Fitting a nanobody to the helical face of a RelE/ParE family toxin

The site considered here mixes two kinds of chemistry. Its helices and a neighbouring strand present hydrocarbon side chains, which favor burial, among acidic and basic ones, which need water or a polar partner. A binder has to cover the first kind without stranding the second. The target is a type II toxin-antitoxin system RelE/ParE family toxin from Actinomycetes, and the binder is a nanobody. All structures and outcomes are computed rather than measured, so each verdict on binding is a prediction drawn from a modelled interface.

Target sequence: MTYRWSQLDEARTELREAASFLEDEREGWGDRFIDAVEAAIASIVESPHTWALHRGKARTPPVHTRSVAGFRYDIKYLVHGEEVVIIAYAHERRRPEYWARRVTS

Starting nanobody: DVQLVESGGGLVHPGGSLRLSCAASGRTFSRLSIGWFRQAPGKDREFVAAISSDGGTTYYADSVQGRFTISRDNDKNSVYLQMNSLKPEDTAVYYCAANYKGRALFNSNWALYWGRGTQVTVSS

Computed backbone of the complex, before any changes:
């Protein structure tokens, strides 16, 4: 059964910034990044509890991580009811848990 | 950075026509697919139409197929939505949206950029 999904406004901004940055680096990379994110989200919504938990402080609900294949980004998400909520599209070089304030309320 | 600005909304009688414009600012317009969504009061934002960055592929929601035509003019950094045979159910705020991938614009979650919206009212 496939879950619905949404994303925080901060995550949408990160998706836009990442795609724009990659497209500026090389024409077509923004498009390919969106493809890779789409594939990652598809795997998440098909089986949202299967993927690794984020290594860090325990949370309720727990935060999961799913890599974006071919790019240095991880998707941070949680499950609320029958919905996957994307918290962040985190570049690997960002400070660990910089997105934590997004989930405390 | 990209900004999208819609224009051309208004009040029209059923069976009438309107042409919406989406003007884009920014250096990457030619690499962006552009689409239109609409949101009626009390309803979710829904896909209307999209056009690929090179203009070679167009997409339409079933509810507007044959009545609406999307086009683009890359020299003017603009996308147009010609809306013919308008019906009361077409009444909504129309938003233009952009992504590097045109198929992504079927779902509003994938819009990377949004305009502010323009009102279209179809009323007797």
């Amino acid at each position: 059964m496939t879950y619905r999904w949404s994303q925080l406004d901060e995550a949408r901004t990160e998706l836009r910034e990442a795609a724009s940055f990659l497209e500026d680096e090389r024409e077509g990379w923004g498009d390919r990044f969106i493809d890779a994110v789409e594939a990652a989200i598809a795997s998440i919504v098909e089986s949202p509890h299967t993927w690794a938990l984020h290594r860090g402080k325990a949370r309720t609900p727990p935060v999961h991580t799913r890599s974006v294949a071919g790019f240095r980004y991880d998707i941070k998400y949680l499950v609320h009811g029958e919905e996957v909520v994307i918290i962040a599209y985190a570049h690997e070089r960002r400070r660990p848990e910089y997105w934590a304030r997004r989930v405390t309320s | 950075d990209v900004q999208l600005v819609e224009s051309g909304g208004g009040l029209v009688h059923p069976g009438g026509s309107l042409r919406l414009s989406c003007a884009a600012s920014g250096r990457t317009f030619s690499r962006l697919s552009i689409g239109w969504f609409r949101q009626a009061p009390g309803k979710d934002r829904e896909f209307v139409a999209a056009i690929s960055s090179d203009g070679g592929t167009t997409y339409y929601a079933d509810s507007v197929q044959g009545r609406f035509t999307i086009s683009r003019d890359n020299d003017k950094n603009s996308v147009y939505l010609q809306m013919n045979s308008l019906k009361p159910e077409d009444t909504a705020v129309y938003y233009c949206a952009a992504n590097y991938k045109g198929r992504a614009l079927f779902n509003s979650n994938w819009a990377l950029y949004w305009g502010r919206g323009t009102q279209v009212t179809v009323s007797s």

Numbering runs sequentially along each chain and follows no antibody scheme. Mutated residues always belong to the binder, and the partners they touch to the target. The starting design binds in the model through Arg31 of CDR1 and a long stretch of CDR3. Each step mutates the current lead and is compared with it.

The first step combines Tyr100Thr, Asn109Lys and Tyr113Phe in CDR3. Tyr100 lies across Ala19, Ser20, Glu23, Gly30 and Asp31, Asn109 hydrogen bonds with Trp5, Gln7 and Arg12, and Tyr113 rests against Arg16. Predicted affinity falls sharply, and the model cannot place the binder reliably. Losing a broad ring or bringing lysine near Arg12 could each be responsible.

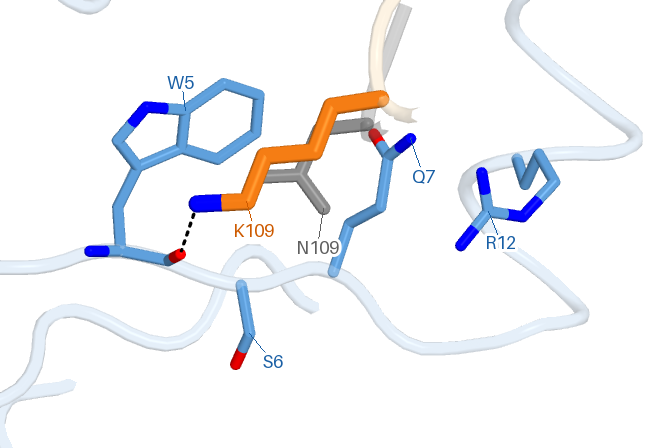
Asn109Lys near target Trp5, Ser6, Gln7 and Arg12, with the old side chain gray, the new one orange and the target's residues blue. Only one of the repeated predictions is pictured each time, with dashes for its possible hydrogen bonds; only those that persist from model to model count as bonds in the text.

Tyr113Gln next replaces the ring beside Arg16 with a flexible amide. The variant ranks higher and becomes the current lead. Glutamine still meets Arg16, and the binder's N-terminal Asp1 now forms a salt bridge with that arginine, although it also approaches the like-charged Glu17. The new ion pair may outweigh this and the loss of backbone hydrogen bonds to Arg12.

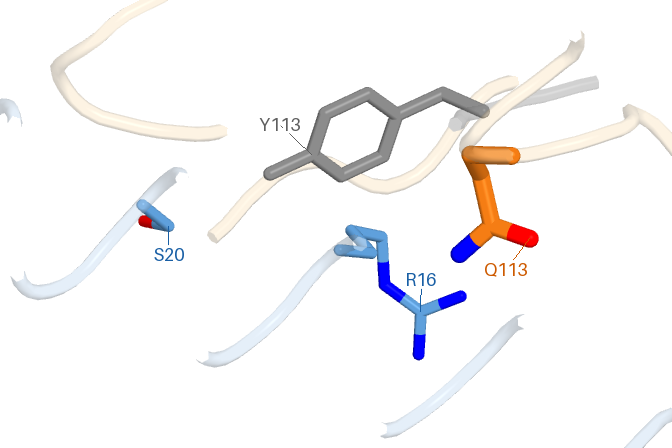
Tyr113Gln beside target Arg16 and Ser20.

Tyr100Arg puts a positive charge where tyrosine covers Ala19, Glu23, Gly30 and Asp31. It is expected to hurt considerably. Arginine reaches only Glu23, and the binder's Lys101 loses its salt bridge to Asp31. Despite the nearby acids, the shallow surface around alanine and glycine appears to suit a flat ring better than a charged chain.

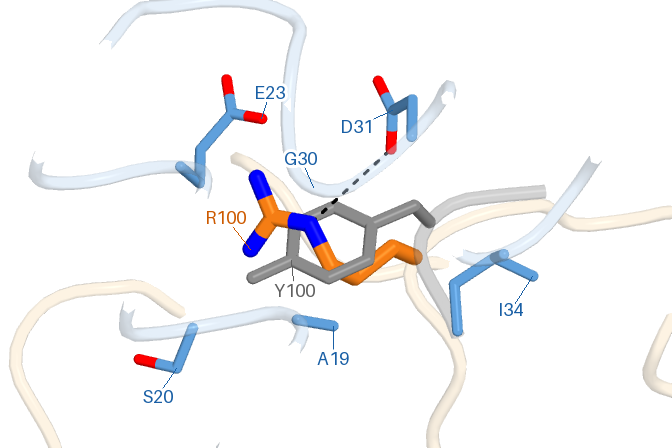
Tyr100Arg among target Ala19, Ser20, Glu23, Gly30, Asp31 and Ile34.

The following step pairs Trp110Phe with the reversion Gln113Tyr. Trp110 sits in a largely hydrophobic patch formed by Trp5, Ile34, Val37, Glu38 and Ile41, while Gln113 touches Arg16. Predicted affinity is essentially unchanged, and the current lead stays. Phenylalanine trades Ile34 for Leu15, and tyrosine keeps the Arg16 contact while the Asp1 salt bridge disappears. Gains and losses seem to balance.

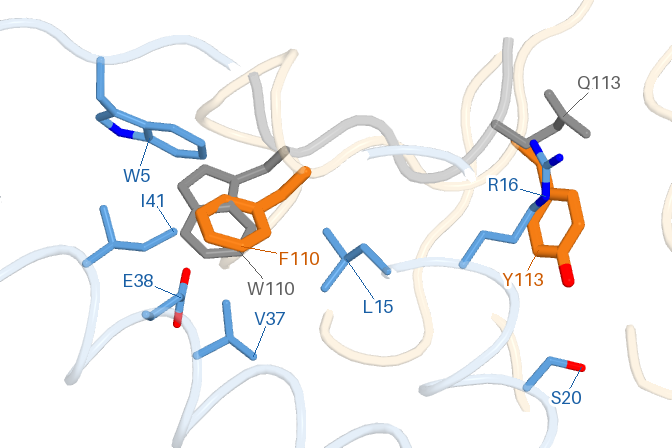
Trp110Phe and Gln113Tyr with target Trp5, Leu15, Arg16, Val37 and Ile41.

Asn109Tyr and Leu112Trp enlarge two CDR3 residues. Asn109 lies along Trp5 and Gln7, and Leu112 fits among Leu15, Arg16 and Ile34. The pair ranks much worse, with no dependable binding geometry. Crowding is a plausible cause, though it cannot be assigned to either ring.

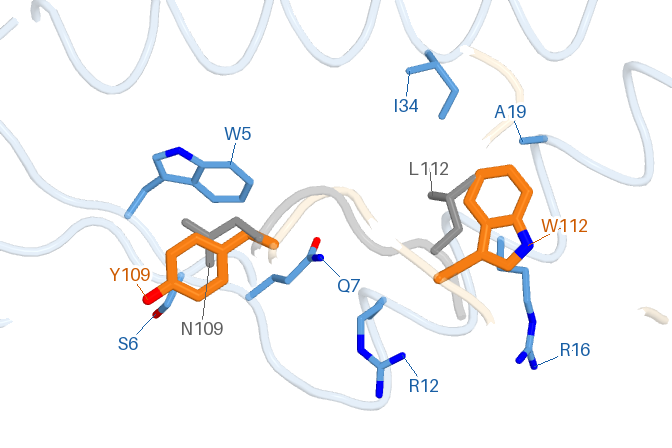
Leu112Trp and Asn109Tyr near target Trp5, Gln7, Arg12, Arg16 and Ile34.

Arg31Phe, Tyr100Asn and Asn109Gly then arrive together. Arg31 forms salt bridges with Glu23 and Glu27, Tyr100 covers the surface around Ala19 and Gly30, and Asn109 bonds to the strand at Trp5 and Gln7. The combination is predicted to impair binding severely, and the placement becomes uncertain. Removing a charge, a ring and an amide at once probably leaves too little to hold the loops.

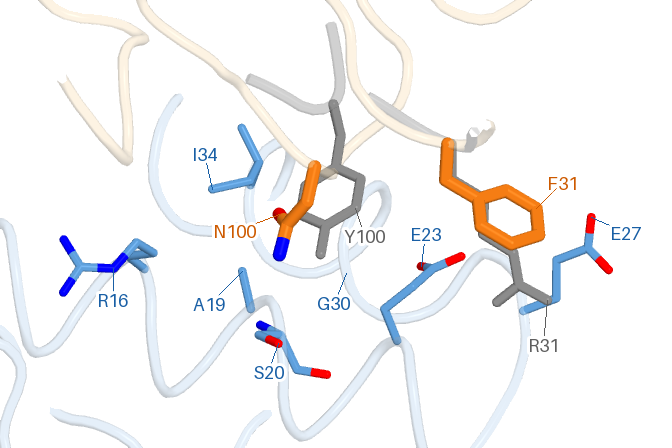
Tyr100Asn and Arg31Phe, laid onto the earlier design's pose, near target Ala19, Glu23, Glu27 and Gly30.

Arg31Ser, Tyr100Arg and Asn109Gly alter the same residues, with their contacts to the glutamates, the shallow surface and the strand. This variant also ranks far lower and yields no trustworthy complex. Tyr100Arg is already costly alone, so the result says little about the other two mutations.

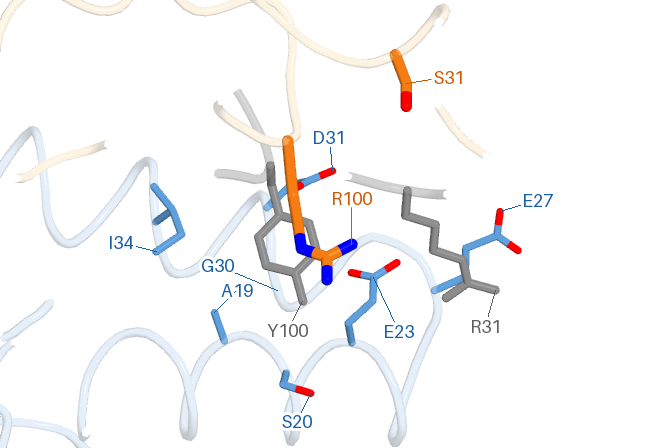
Tyr100Arg and Arg31Ser near target Ala19, Glu23, Glu27, Gly30 and Asp31.

Trp110Phe is now made alone, shrinking the ring that touches Trp5, Ile34, Val37, Glu38 and Ile41 while Gln113 remains. Predicted affinity falls steeply. Phenylalanine gains Leu15 but loses both Ile34 and Val37. With tyrosine at 113 it keeps Val37, so the fit of the smaller ring may depend on how the rest of the loop sits.

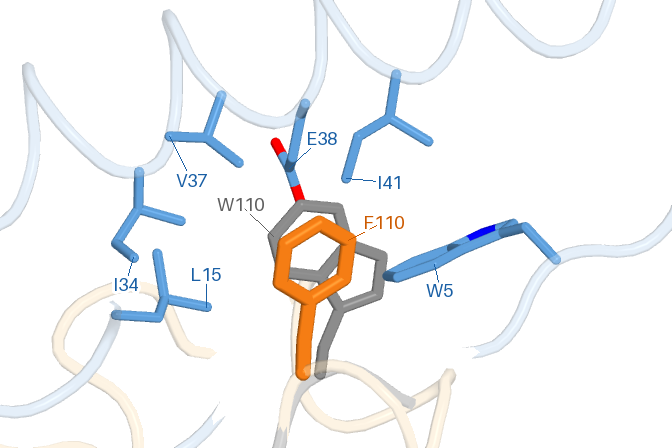
Trp110Phe among target Trp5, Leu15, Ile34, Val37, Glu38 and Ile41.

Lys101Arg keeps the charge of a CDR3 residue that pairs with Asp31 and Asp35 and leans on Ile34. The variant ranks much lower. Arginine forms a salt bridge with Glu38 but with neither aspartate, and the binder's Tyr100 slips away from Gly30 and Asp31. In this setting the longer side chain apparently gives up more than it gains.

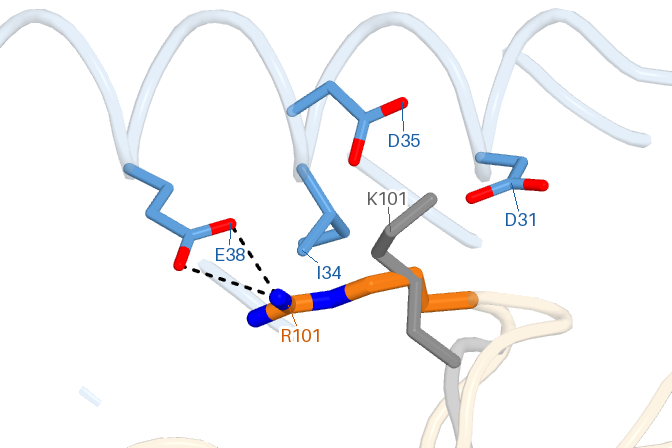
Lys101Arg beside target Asp31, Ile34, Asp35 and Glu38.

The next step joins Lys101Arg, Trp110Phe and Gln113Tyr, at the aspartates, the hydrophobic patch and Arg16 respectively. Together they are predicted to improve binding, and all three pass into the current lead. Arg101 now pairs with Asp31, Asp35 and Glu38, Phe110 touches Leu15 and retains Val37, and the binder's Asn99 meets Ile34. Since the other two mutations together are neutral, arginine makes the difference in this background. The smaller ring may give it room to reach the whole acidic cluster.

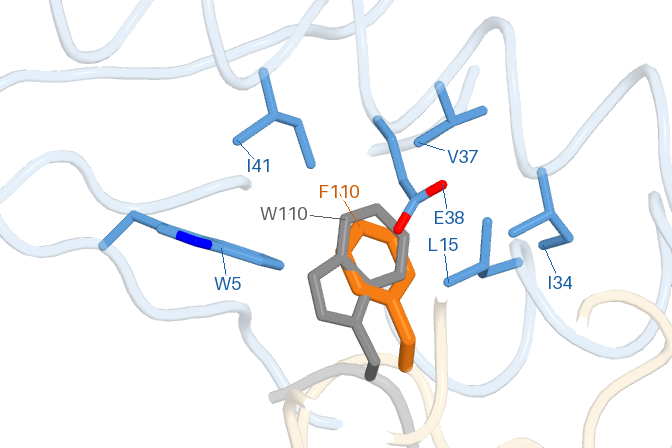
Trp110Phe among target Trp5, Leu15, Ile34, Val37, Glu38 and Ile41.

Phe106Lys changes a CDR3 residue with no lasting target contact. It is expected to hurt badly. Lysine makes no steady contact either, but Asn99 leaves Ile34 and Arg31 loses its hydrogen bond to the Glu23 backbone, even as Arg103 gains a salt bridge to Asp35. Phenylalanine may support the shape of the loop from within the binder.

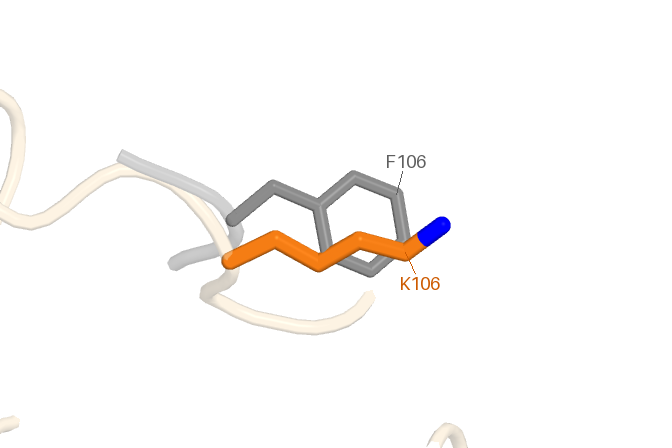
Phe106Lys, with no target residue close enough to be drawn.

Ile34Met, in the binder's CDR1, accompanies the reversions Arg101Lys and Phe110Trp. The binder's Ile34 has no stable target partner, whereas Arg101 engages the acidic cluster and Phe110 the hydrophobic patch. The variant ranks far worse. Tryptophan fills the patch again and lysine pairs with the aspartates, leaving Glu38 to the binder's Arg103. These contacts do not explain so large a drop, and methionine's share is unknown.

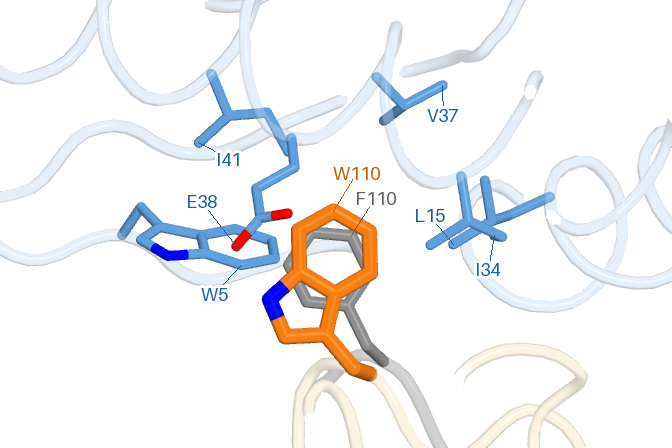
Phe110Trp among target Trp5, Leu15, Ile34, Val37, Glu38 and Ile41.

Arg103Trp and Asn109Asp replace a CDR3 residue that only grazes Glu38 and one that touches Trp5 and bonds through its backbone to Gln7. Predicted affinity falls heavily, and no convincing arrangement emerges. The loss of positive charge near the target's acids may matter, but the short aspartate could equally be at fault.

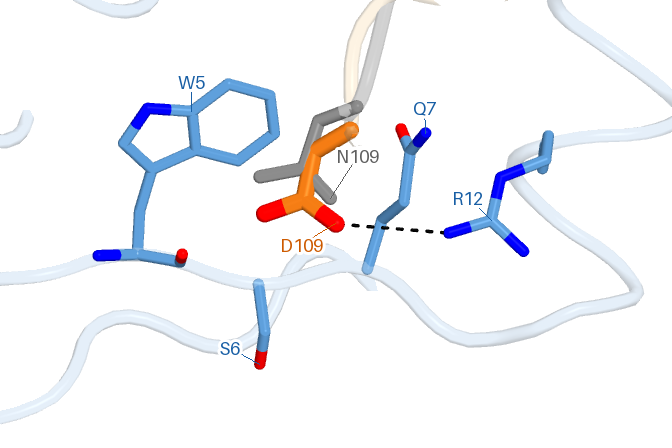
Asn109Asp near target Trp5, Ser6, Gln7 and Arg12.

Arg31Tyr alone replaces the CDR1 side chain that touches Glu27 and holds Glu23 by a salt bridge and a hydrogen bond to its backbone. It is predicted to impair binding strongly. Tyrosine merely brushes Glu23. This acidic edge seems to need a positive partner, consistent with the earlier variants carrying phenylalanine or serine here.

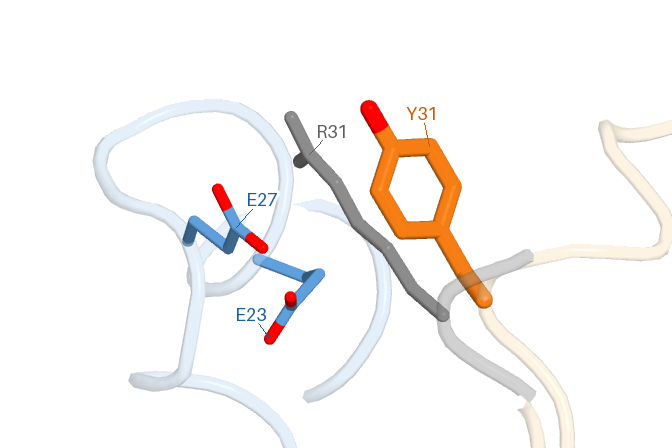
Arg31Tyr beside target Glu23 and Glu27.

Asn109Glu is then combined with Ala111Val. Asn109 contacts Trp5 and Gln7, and Ala111 lies just within reach of Arg12. The pair is expected to help and is carried into the current lead. Glutamate keeps the strand contacts, adding a side-chain hydrogen bond to Gln7 and a salt bridge to Arg12, while valine has no persistent partner. An acid long enough to reach Arg12 is a likely explanation, although neither mutation is tested alone.

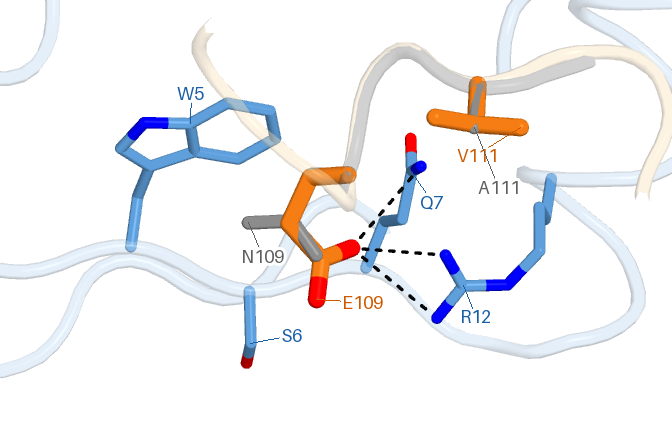
Asn109Glu and Ala111Val near target Trp5, Ser6, Gln7 and Arg12.

Asn99Phe enlarges the CDR3 residue that rests on the target's Ile34. The variant ranks much lower. Phenylalanine finds no steady contact, Arg101 loses its salt bridge to Asp31, and Leu112 leaves Leu15. New hydrogen bonds to Arg16 and Ser20 evidently do not compensate, suggesting that the bulky ring displaces the loop.

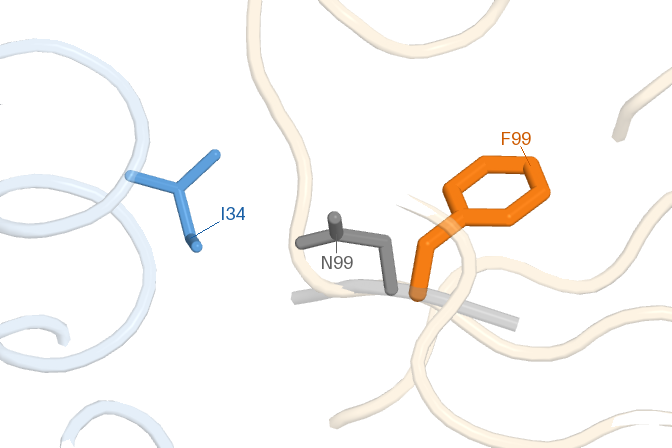
Asn99Phe beside target Ile34.

Phe110Pro removes the ring that contacts Trp5, Glu38 and Ile41. Predicted affinity falls drastically, and the model settles on no reliable complex. Proline probably leaves the patch unfilled, and it may also distort the backbone next to Glu109.

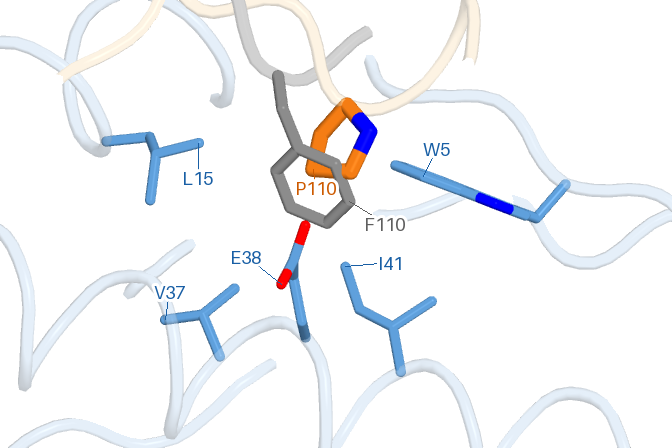
Phe110Pro near target Trp5, Leu15, Val37, Glu38 and Ile41.

The best design overall is the one produced by Asn109Glu and Ala111Val. It differs from the start by Lys101Arg, Asn109Glu, Trp110Phe and Ala111Val, ranks far higher, and has a confidently predicted interface.

Final nanobody: DVQLVESGGGLVHPGGSLRLSCAASGRTFSRLSIGWFRQAPGKDREFVAAISSDGGTTYYADSVQGRFTISRDNDKNSVYLQMNSLKPEDTAVYYCAANYRGRALFNSEFVLYWGRGTQVTVSS

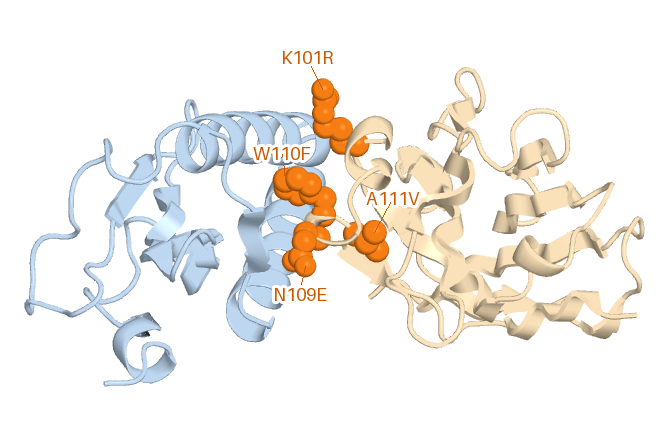
The final complex, with the target pale blue, the binder pale orange and the side chains that differ from the start as orange spheres.

The predictions favor a binder that covers this target's nonpolar surfaces and matches the charges around them. Binder position 110 needs an aromatic ring against Trp5 and Ile41, tyrosine at 100 suits the shallow surface at Ala19 and Gly30, and leucine at 112 covers Leu15 and Arg16. Arginine is favored at 31 for Glu23, and at 101 for Asp31, Asp35 and Glu38 when Phe110 and Tyr113 accompany it. Glutamate at 109, tested alongside Val111, complements Gln7 and Arg12. The predictions discourage removing the charge at 31, arginine at 100, a bulky ring at 99, proline at 110 and lysine in place of the seemingly idle Phe106. They also favor judging positions 101, 110 and 113 together, because mutations that are expected to hurt singly can help in combination.